A phenylalanine lay near the middle of the site, on a target strand whose backbone paired with the binder while the ring met a binder loop and helix. The target was a group II intron maturase-specific domain-containing protein from Phocaeicola, possibly a single domain of it.

Target sequence: VNLVRYADDFIVTADKRKVLLEIKEMLTAFLKERGLTLSEEKTLITHISDGFDFLGFNVRKYNGTLLIKPSRKSQKRFTDKLHEVVLTKGKALSQQKLMERLNPIIRGWGNYYSHVVSKEVFCRCDHILINQLKRWSYRRHTNKSREWIRKKYFIHDGGRNWIFGFEYVCGGIKDRFTLHKLADIPIKRHIKIKCEANPFDPLWDEYFERRKLKSARQRA

Starting minibinder: MTRREAIRALAEFARELADDDDYFALKIKMKRKDKDQRVFYARKTVSIKDLIKIIIEELREFARERD

Folding the sequences together gives this model.
């Protein structure tokens, strides 16, 4: 069996369901002797063809190909956050202040997933956000035409339309401040996996060192 | 090390399985309060006995958080 731990999250993998059931039963028995229980609703055995979520990623095999994507739960949390910032808390913000709040969120979330199969998810999230921003802009100007509002808040640049942002002059130089698009983030799936013939053994010995350091830190 | 490295390790374990395609995952969440979240590791081809020992050691550290 294989084991991955990150903070309080463990995942154990095997080629047989019965092996994982035995492990689950042994752990349940051990904890019960000490008055503890596993979180039953969060302790599930899943097949790779159905996929599973770990650390905000969905890991699933499609027709013999393993793909890692942003989990649907993480996507929903992200789009809910965008909705809150744009249409709830940001109603009265200027366009600049709104973008100053949004851009770090977009950049952070996008960078987290830029190493997996995320392009389709990024495009979908960009589409959701632009529609929220259209609604934000329309609500601010109930007595202006949609074309006036479009020209006020969106840059149209040759082949690209609906770029949320504005142009300005600073020190005599024309520039622009625009909302980040997830689709523009390069997907960096090029990190070479060293184990063409062997596992990542040397890389994984490091984390026991980090665990010892964290334990010592707790006593300070 | 990082969450990306943990996911990459998990993906690599899953890719090493042959065309048989049977691969199962058991997720375990240990509820912690104010614990250091930077601890992570990955171990390949662990015996059931050794895996239980590793997880039990982590559970003992977790239990120390309970007064």
């Amino acid at each position: 069996v294989n084991l991955v731990r990150y903070a309080d999250d463990f995942i154990v993998t095997a080629d047989k369901r019965k092996v994982l059931l035995e492990i689950k039963e042994m752990l349940t028995a051990f904890l019960k002797e000490r008055g503890l229980t596993l979180s039953e609703e969060k302790t599930l055995i899943t097949h790779i063809s159905d996929g599973f979520d770990f650390l905000g990623f969905n890991v699933r095999k499609y027709n013999g190909t393993l793909l890692i994507k942003p989990s649907r739960k993480s996507q929903k949390r992200f789009t809910d956050k965008l909705h809150e910032v744009v249409l709830t808390k940001g109603k009265a913000l200027s366009q600049q202040k709104l973008m100053e709040r949004l851009n770090p969120i977009i950049r952070g979330w996008g960078n987290y997933y830029s190493h997996v199969v995320s392009k389709e998810v990024f495009c979908r999230c960009d589409h959701i956000l632009i529609n929220q921003l259209k609604r934000w802009s329309y609500r601010r100007h109930t007595n202006k035409s949609r074309e006036w509002i479009r020209k006020k808040y969106f840059i149209h640049d040759g082949g690209r339309n609906w770029i949320f942002g504005f142009e300005y002059v600073c020190g005599g130089i024309k520039d622009r401040f625009t909302l980040h698009k997830l689709a523009d983030i390069p997907i960096k799936r090029h990190i070479k996996i060293k184990c063409e013939a062997n596992p990542f053994d040397p890389l994984w010995d490091e984390y026991f060192e980090r665990r010892k350091l964290k334990s010592a830190r707790q006593r300070a | 090390m990082t969450r990306r490295e943990a996911i990459r390790a998990l993906a690599e374990f899953a890719r090493e399985l042959a065309d048989d395609d049977d691969y199962f995952a058991l997720k375990i969440k240990m509820k912690r309060k104010d614990k250091d979240q930077r601890v992570f590791y990955a171990r390949k081809t662990v015996s059931i006995k050794d895996l239980i020992k590793i997880i039990i050691e982590e559970l003992r550290e977790f239990a120390r958080e309970r007064d």

The 67-residue binder ran from helix 1 through strands 1 and 2 to helix 2, and its M30 and E58 touched that phenylalanine, target F10. Every structure and binding outcome described here was computed, and none was measured.

## Trial 1: Charged positions

R3E, R8Q, E58K and R66L were together predicted to be neutral, so the starting sequence remained the working design. In helix 1, R3 had rested on target Y6, L55 and Y112, and R8 on I191 and I193. Binder E58 had formed a salt bridge with target R5. The variant could not be placed reliably, leaving its tolerance of the charge reversals unexplained.

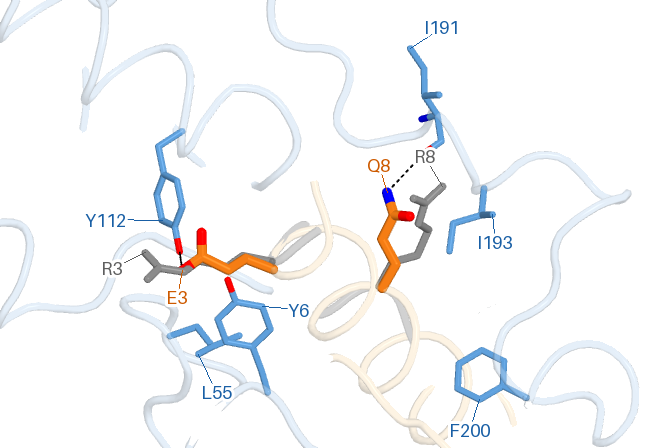
R3E and R8Q near target Y6, Y112 and I191, with old side chains gray, new ones orange and target residues blue. Only one of the repeated predictions is pictured each time, with dashes for its possible hydrogen bonds; the discussion ignores those that don't recur across predictions.

## Trial 2: Both strands and helix 2

A25M, F40Y, K44R and L51G underperformed in silico and were dropped. Binder A25 had lain against target I11 and F52, F40 against Y6 and W204, and L51 among V1, L3, V12 and I23. Glycine may have emptied that hydrophobic patch and loosened helix 2, but no dependable structure emerged.

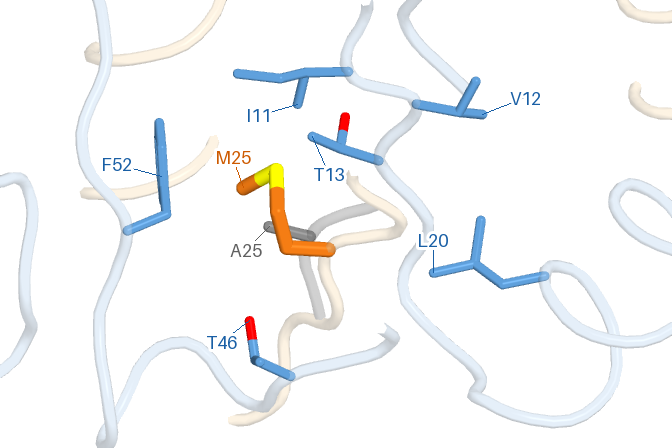
A25M beside target I11, T46 and F52.

## Trial 3: Position 28

I28F scored above the working design and was kept. This strand 1 residue retained its backbone hydrogen bond to target F10, while the new ring reached target F10, L27, L38 and T43. It probably filled a largely nonpolar space that isoleucine had left open.

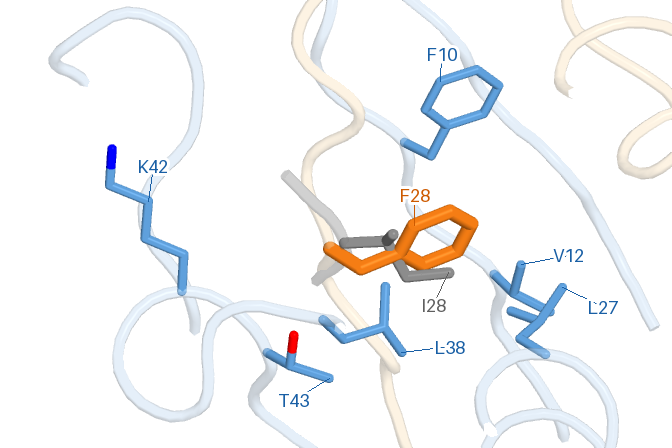
I28F among target F10, L27, L38 and T43.

## Trial 4: Scattered positions

A9T, Y23E, K31P and A63I were predicted to be beneficial and were carried forward. The binder shifted, moving residue 9 from target P199 and F200 to F54, and E23 in strand 1 added backbone bonds to target A14 and H47. Previously idle positions joined in: loop residue P31 met target L31 and L36, and I63 in helix 2 met F30, R34 and L36. The extra packing may have contributed, though no mutation was tested alone.

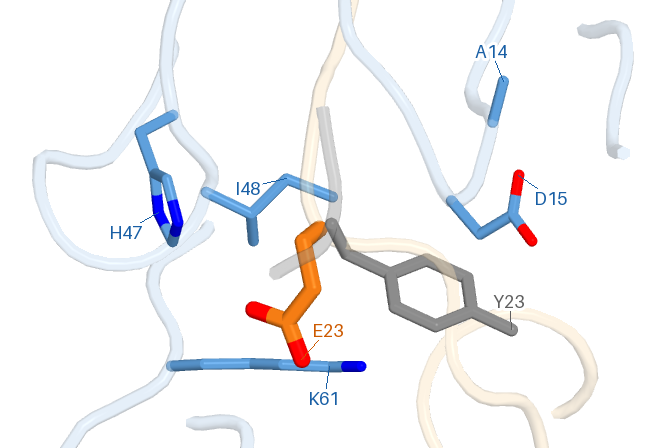
Y23E beside target A14, H47 and I48.

## Trial 5: Position 41

Y41L was expected to make no difference and was not adopted. In strand 2, the tyrosine had covered target L3 and R5 and paired with the R5 backbone, whereas leucine only grazed L3. The contacts did not explain why this loss was tolerated.

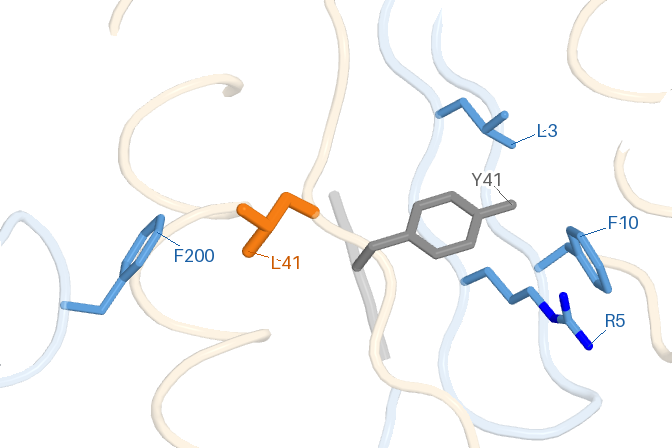
Y41L near target L3 and R5.

## Trial 6: Exchanging aromatics

The combination of D19V, A25F, Y41Q and I52F scored below the working design. Binder F25 reached target T13 and I48, but the complex rearranged and binder L17 lost those same partners, suggesting competition for space. Binder Q41 hydrogen-bonded to target R5 but left L3, and the new ring at position 52 kept target M26 while losing I23.

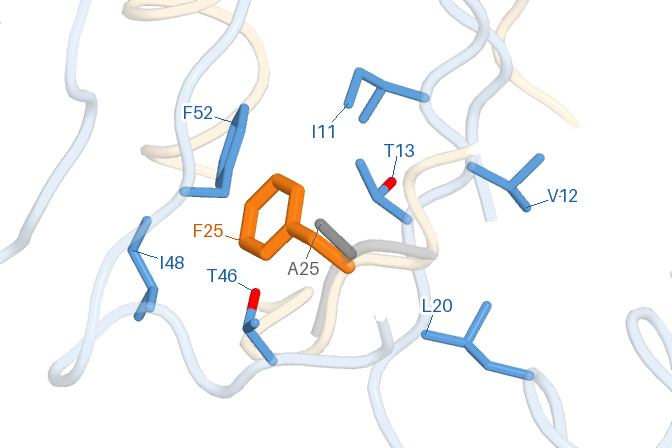
A25F among target T13, I48 and F52.

## Trial 7: Strand rings and both helices

R4E, F24E, F28Y and I52L were expected to hurt badly. Binder R4 had paired with target E209, and F24 had spread across D15, K16, R17 and H47, so both glutamates risked repulsion by acidic neighbors. Binder Y28 may also have forced a hydroxyl toward target F10 and L27. Without a reliable structure, these remained conjectures.

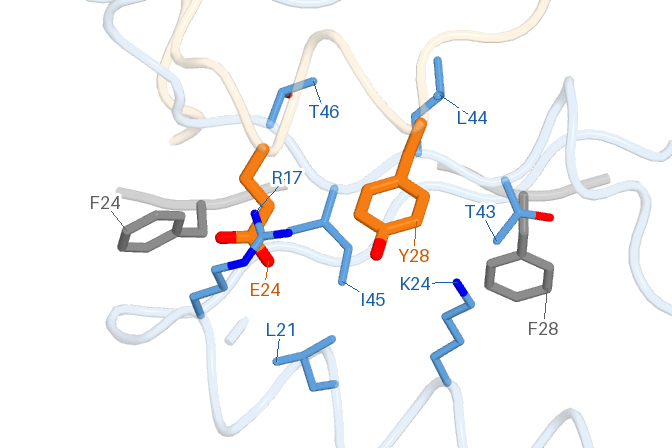
F24E and F28Y, overlaid on the earlier design's pose, near target R17, K24 and T43.

## Trial 8: Loops and helix 2

D20S, R32L, I52L and L59F scored level with the working design, which stayed in place. Binder S20 gave up hydrogen bonds to target N2 and K61. In a shifted complex, binder L52 traded target I23 for L27, and F59 kept target L31 but left F30. This nonpolar face appeared to accept more than one packing arrangement.

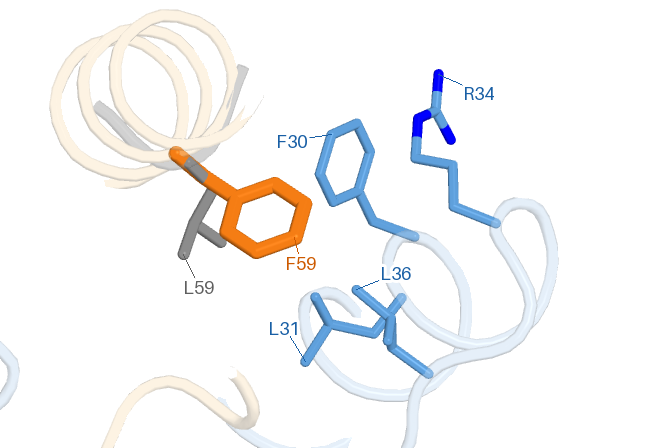
L59F near target F30 and L31, with the old binder overlaid on the new pose.

## Trial 9: Helices and loops

A variant carrying F13N, D20F, R32P and L51I underperformed in silico. F13 in helix 1 had touched target V4, T13 and F52, but asparagine found no lasting partner. Binder F20 lost the aspartate's hydrogen bonds, and I51 kept target V1 while losing L3 and V12. Reduced hydrophobic packing was a plausible cause.

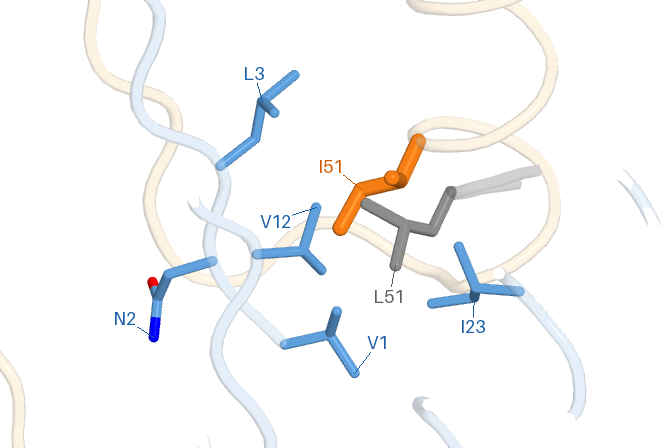
L51I near target V1, L3 and V12.

## Trial 10: Leucine at position 28

F28L was predicted to be neutral, and phenylalanine stayed. Leucine held target F10 through both backbone and side chain but lost L27 and T43, while the shifted binder gained salt bridges to target D8 and K61. Packing against F10, which isoleucine had lacked, may have mattered more than aromaticity.

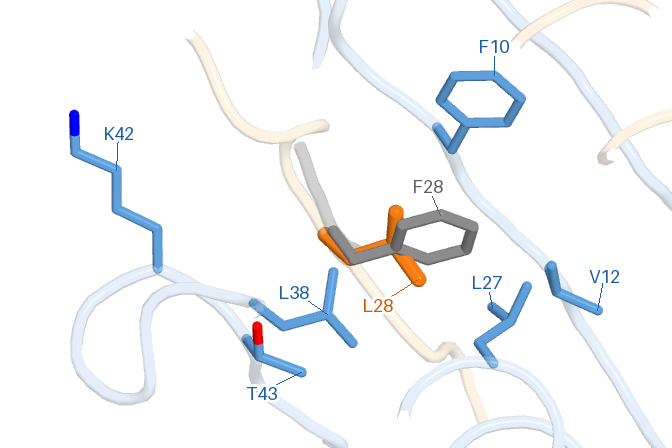
F28L beside target F10, L27 and T43.

## Trial 11: Strand 1 and both helices

L10Y, A25L, L26T and E58K scored far below the working design, with no trustworthy placement. Binder L10 had touched target F57, I68 and F200, and L26 had reached L20, K24 and I45. A shorter, polar threonine, crowding at positions 10 and 25, or a lysine facing target R5 could have contributed, although E58K had been tolerated in trial 1.

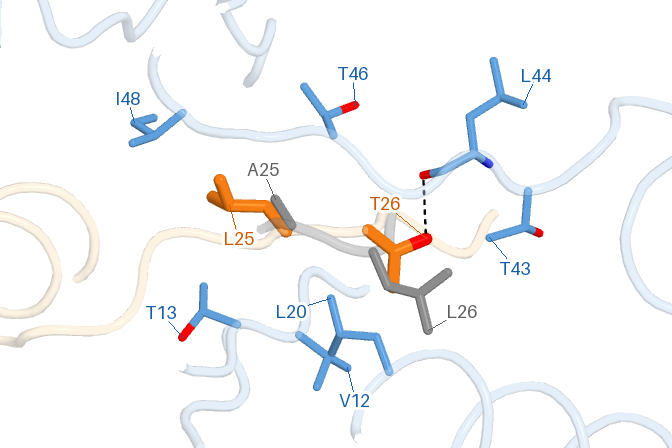
L26T and A25L near target V12, L20 and I48.

## Trial 12: Aliphatic positions

L10I, V39K, A42V and L59A greatly outperformed the working design in silico and were all adopted. In strand 2, V42 settled on target V4, which alanine had only brushed. Binder I10 retained just target F57 and A59 just F30, while K39 kept its backbone bond to target A7 despite lying near the positive R5. Elsewhere, binder T9, A14 and I56 gained target L55, I68 and L27, respectively. The helices may have seated better, but no single mutation could be credited.

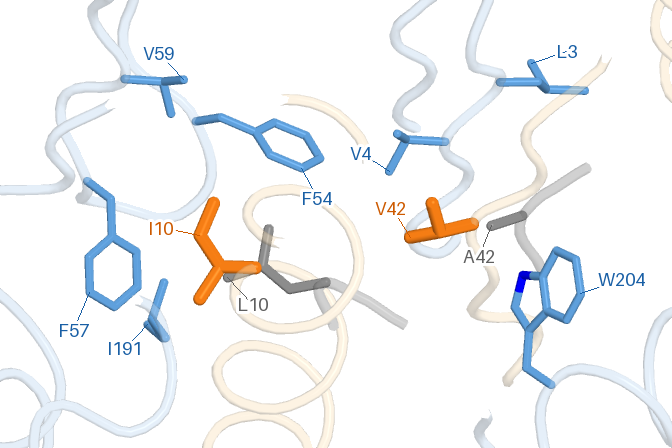
L10I and A42V near target V4, F54 and F57.

## Trial 13: Helix 1 and strand 1

R3K, F13Y, E23A and A25E were predicted to be strongly deleterious. As the binder moved, Y13 lost target I11, T13, F52 and F54, and A23 lost backbone bonds to target A14 and H47. Binder E25 hydrogen-bonded to target T46 but placed a charge among I11, I48 and F52. Both new polar groups probably suited this hydrophobic surface poorly.

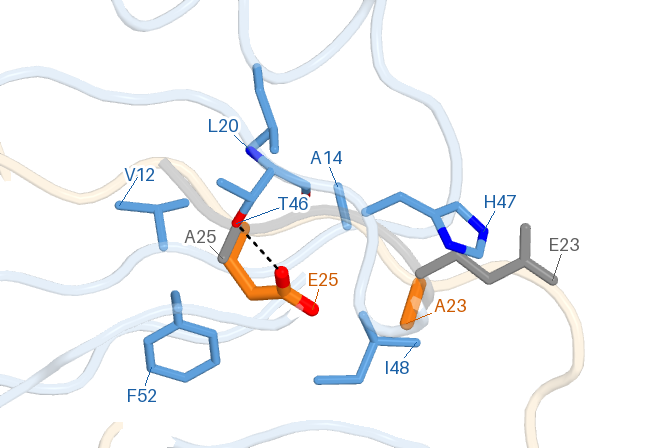
A25E and E23A near target A14, T46, I48 and F52.

## Trial 14: Position 30

On its own, M30L was expected to hurt. The loop residue still bonded to the backbone of target D8 and touched F10, but binder E58 and F62 lost packing against target R5, and F62 also left F10. Branched leucine may have disturbed neighbors that flexible methionine accommodated.

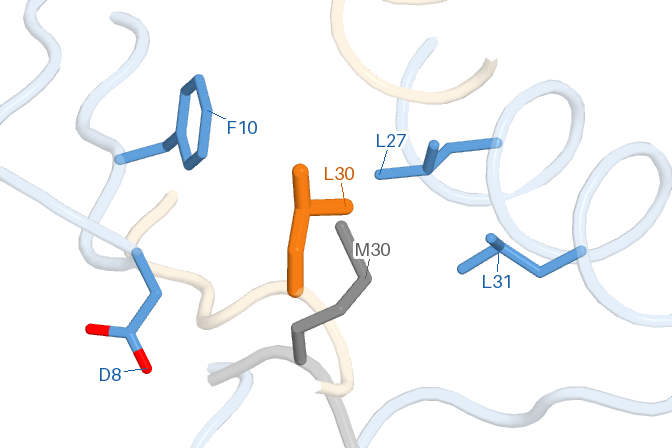
M30L beside target D8 and F10.

## Trial 15: From helix 1 to the long loop

With A11I, R15M, K29N and Q37D, the binder scored below the working design. Its I11 and M15 both met target H190, and D37 formed a salt bridge with target R5. Binder N29, however, reduced the salt bridge with target D9 to a hydrogen bond and lost D8 and K42, which may have outweighed the gains.

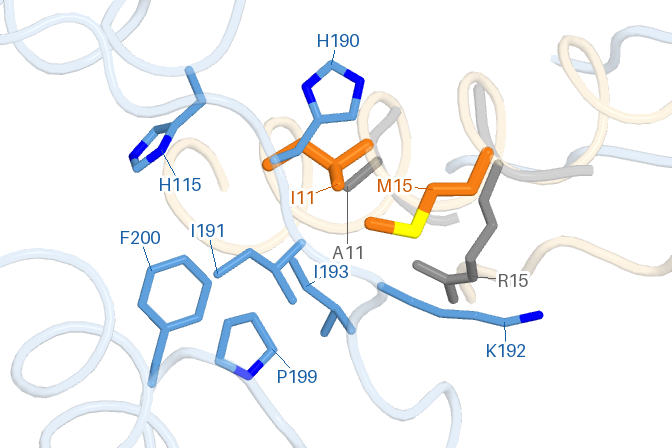
R15M and A11I near target H115 and H190.

## Trial 16: Both strands

L26F, K29R, K44R and T45G were predicted to be deleterious. Binder F26 added packing against target V12 and I23, while R29 kept the bridge to target D9 but approached the positive K42. In strand 2, R44 reached target C195 and G45 stayed paired with V1. The binder shifted, however, and its T2 and A6 left target Y6, so local gains may have cost fit elsewhere.

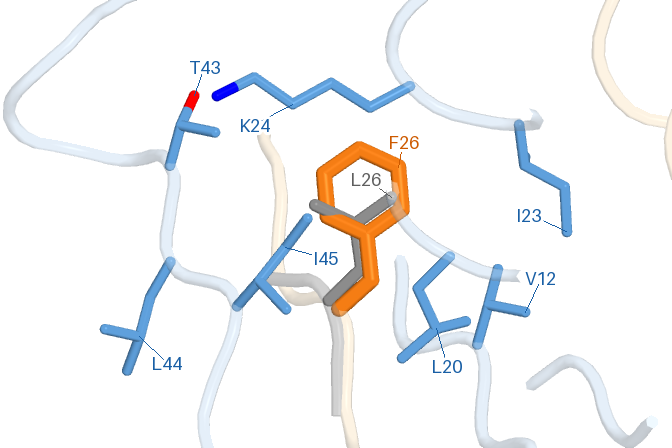
L26F among target V12, L20, I23 and I45.

## What the predictions favored

The best design came from trial 12 and scored far above the start, carrying A9T, L10I, Y23E, I28F, K31P, V39K, A42V, L59A and A63I.

Final sequence: MTRREAIRTIAEFARELADDDDEFALKFKMPRKDKDQRKFYVRKTVSIKDLIKIIIEEAREFIRERD

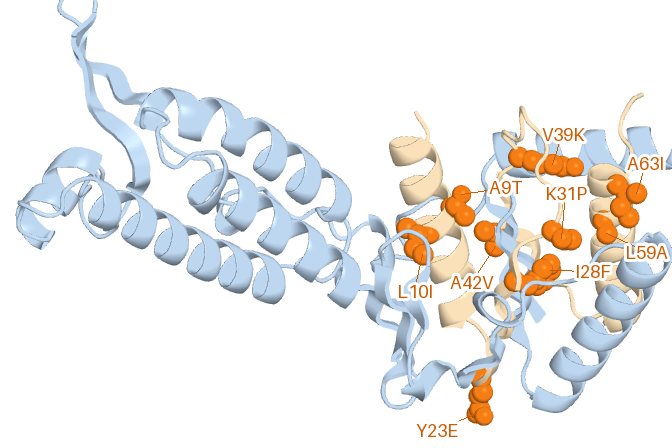
The final complex, with the target pale blue, the binder pale orange and side chains that differ from the start as orange spheres.

The predictions favored a binder that paired backbones with the target, strand 1 running between target F10–A14 and L44–I48, and strand 2 along V1–R5. They preferred phenylalanine or leucine over isoleucine at binder position 28, and methionine over leucine at 30, both against target F10. Grouped mutations gave weaker support to binder F13, F24, L26 and L51 for packing, a small A25, K29 opposite target D9, and nonpolar P31, V42 and I63. Alanine sufficed at position 59.

Changes to avoid, again judged from combinations, were bulk or charge at binder position 25, more polar side chains at 13, 24, 26 or 28, and glycine or isoleucine at 51. Larger side chains did not reliably improve predicted binding, even when they added contacts.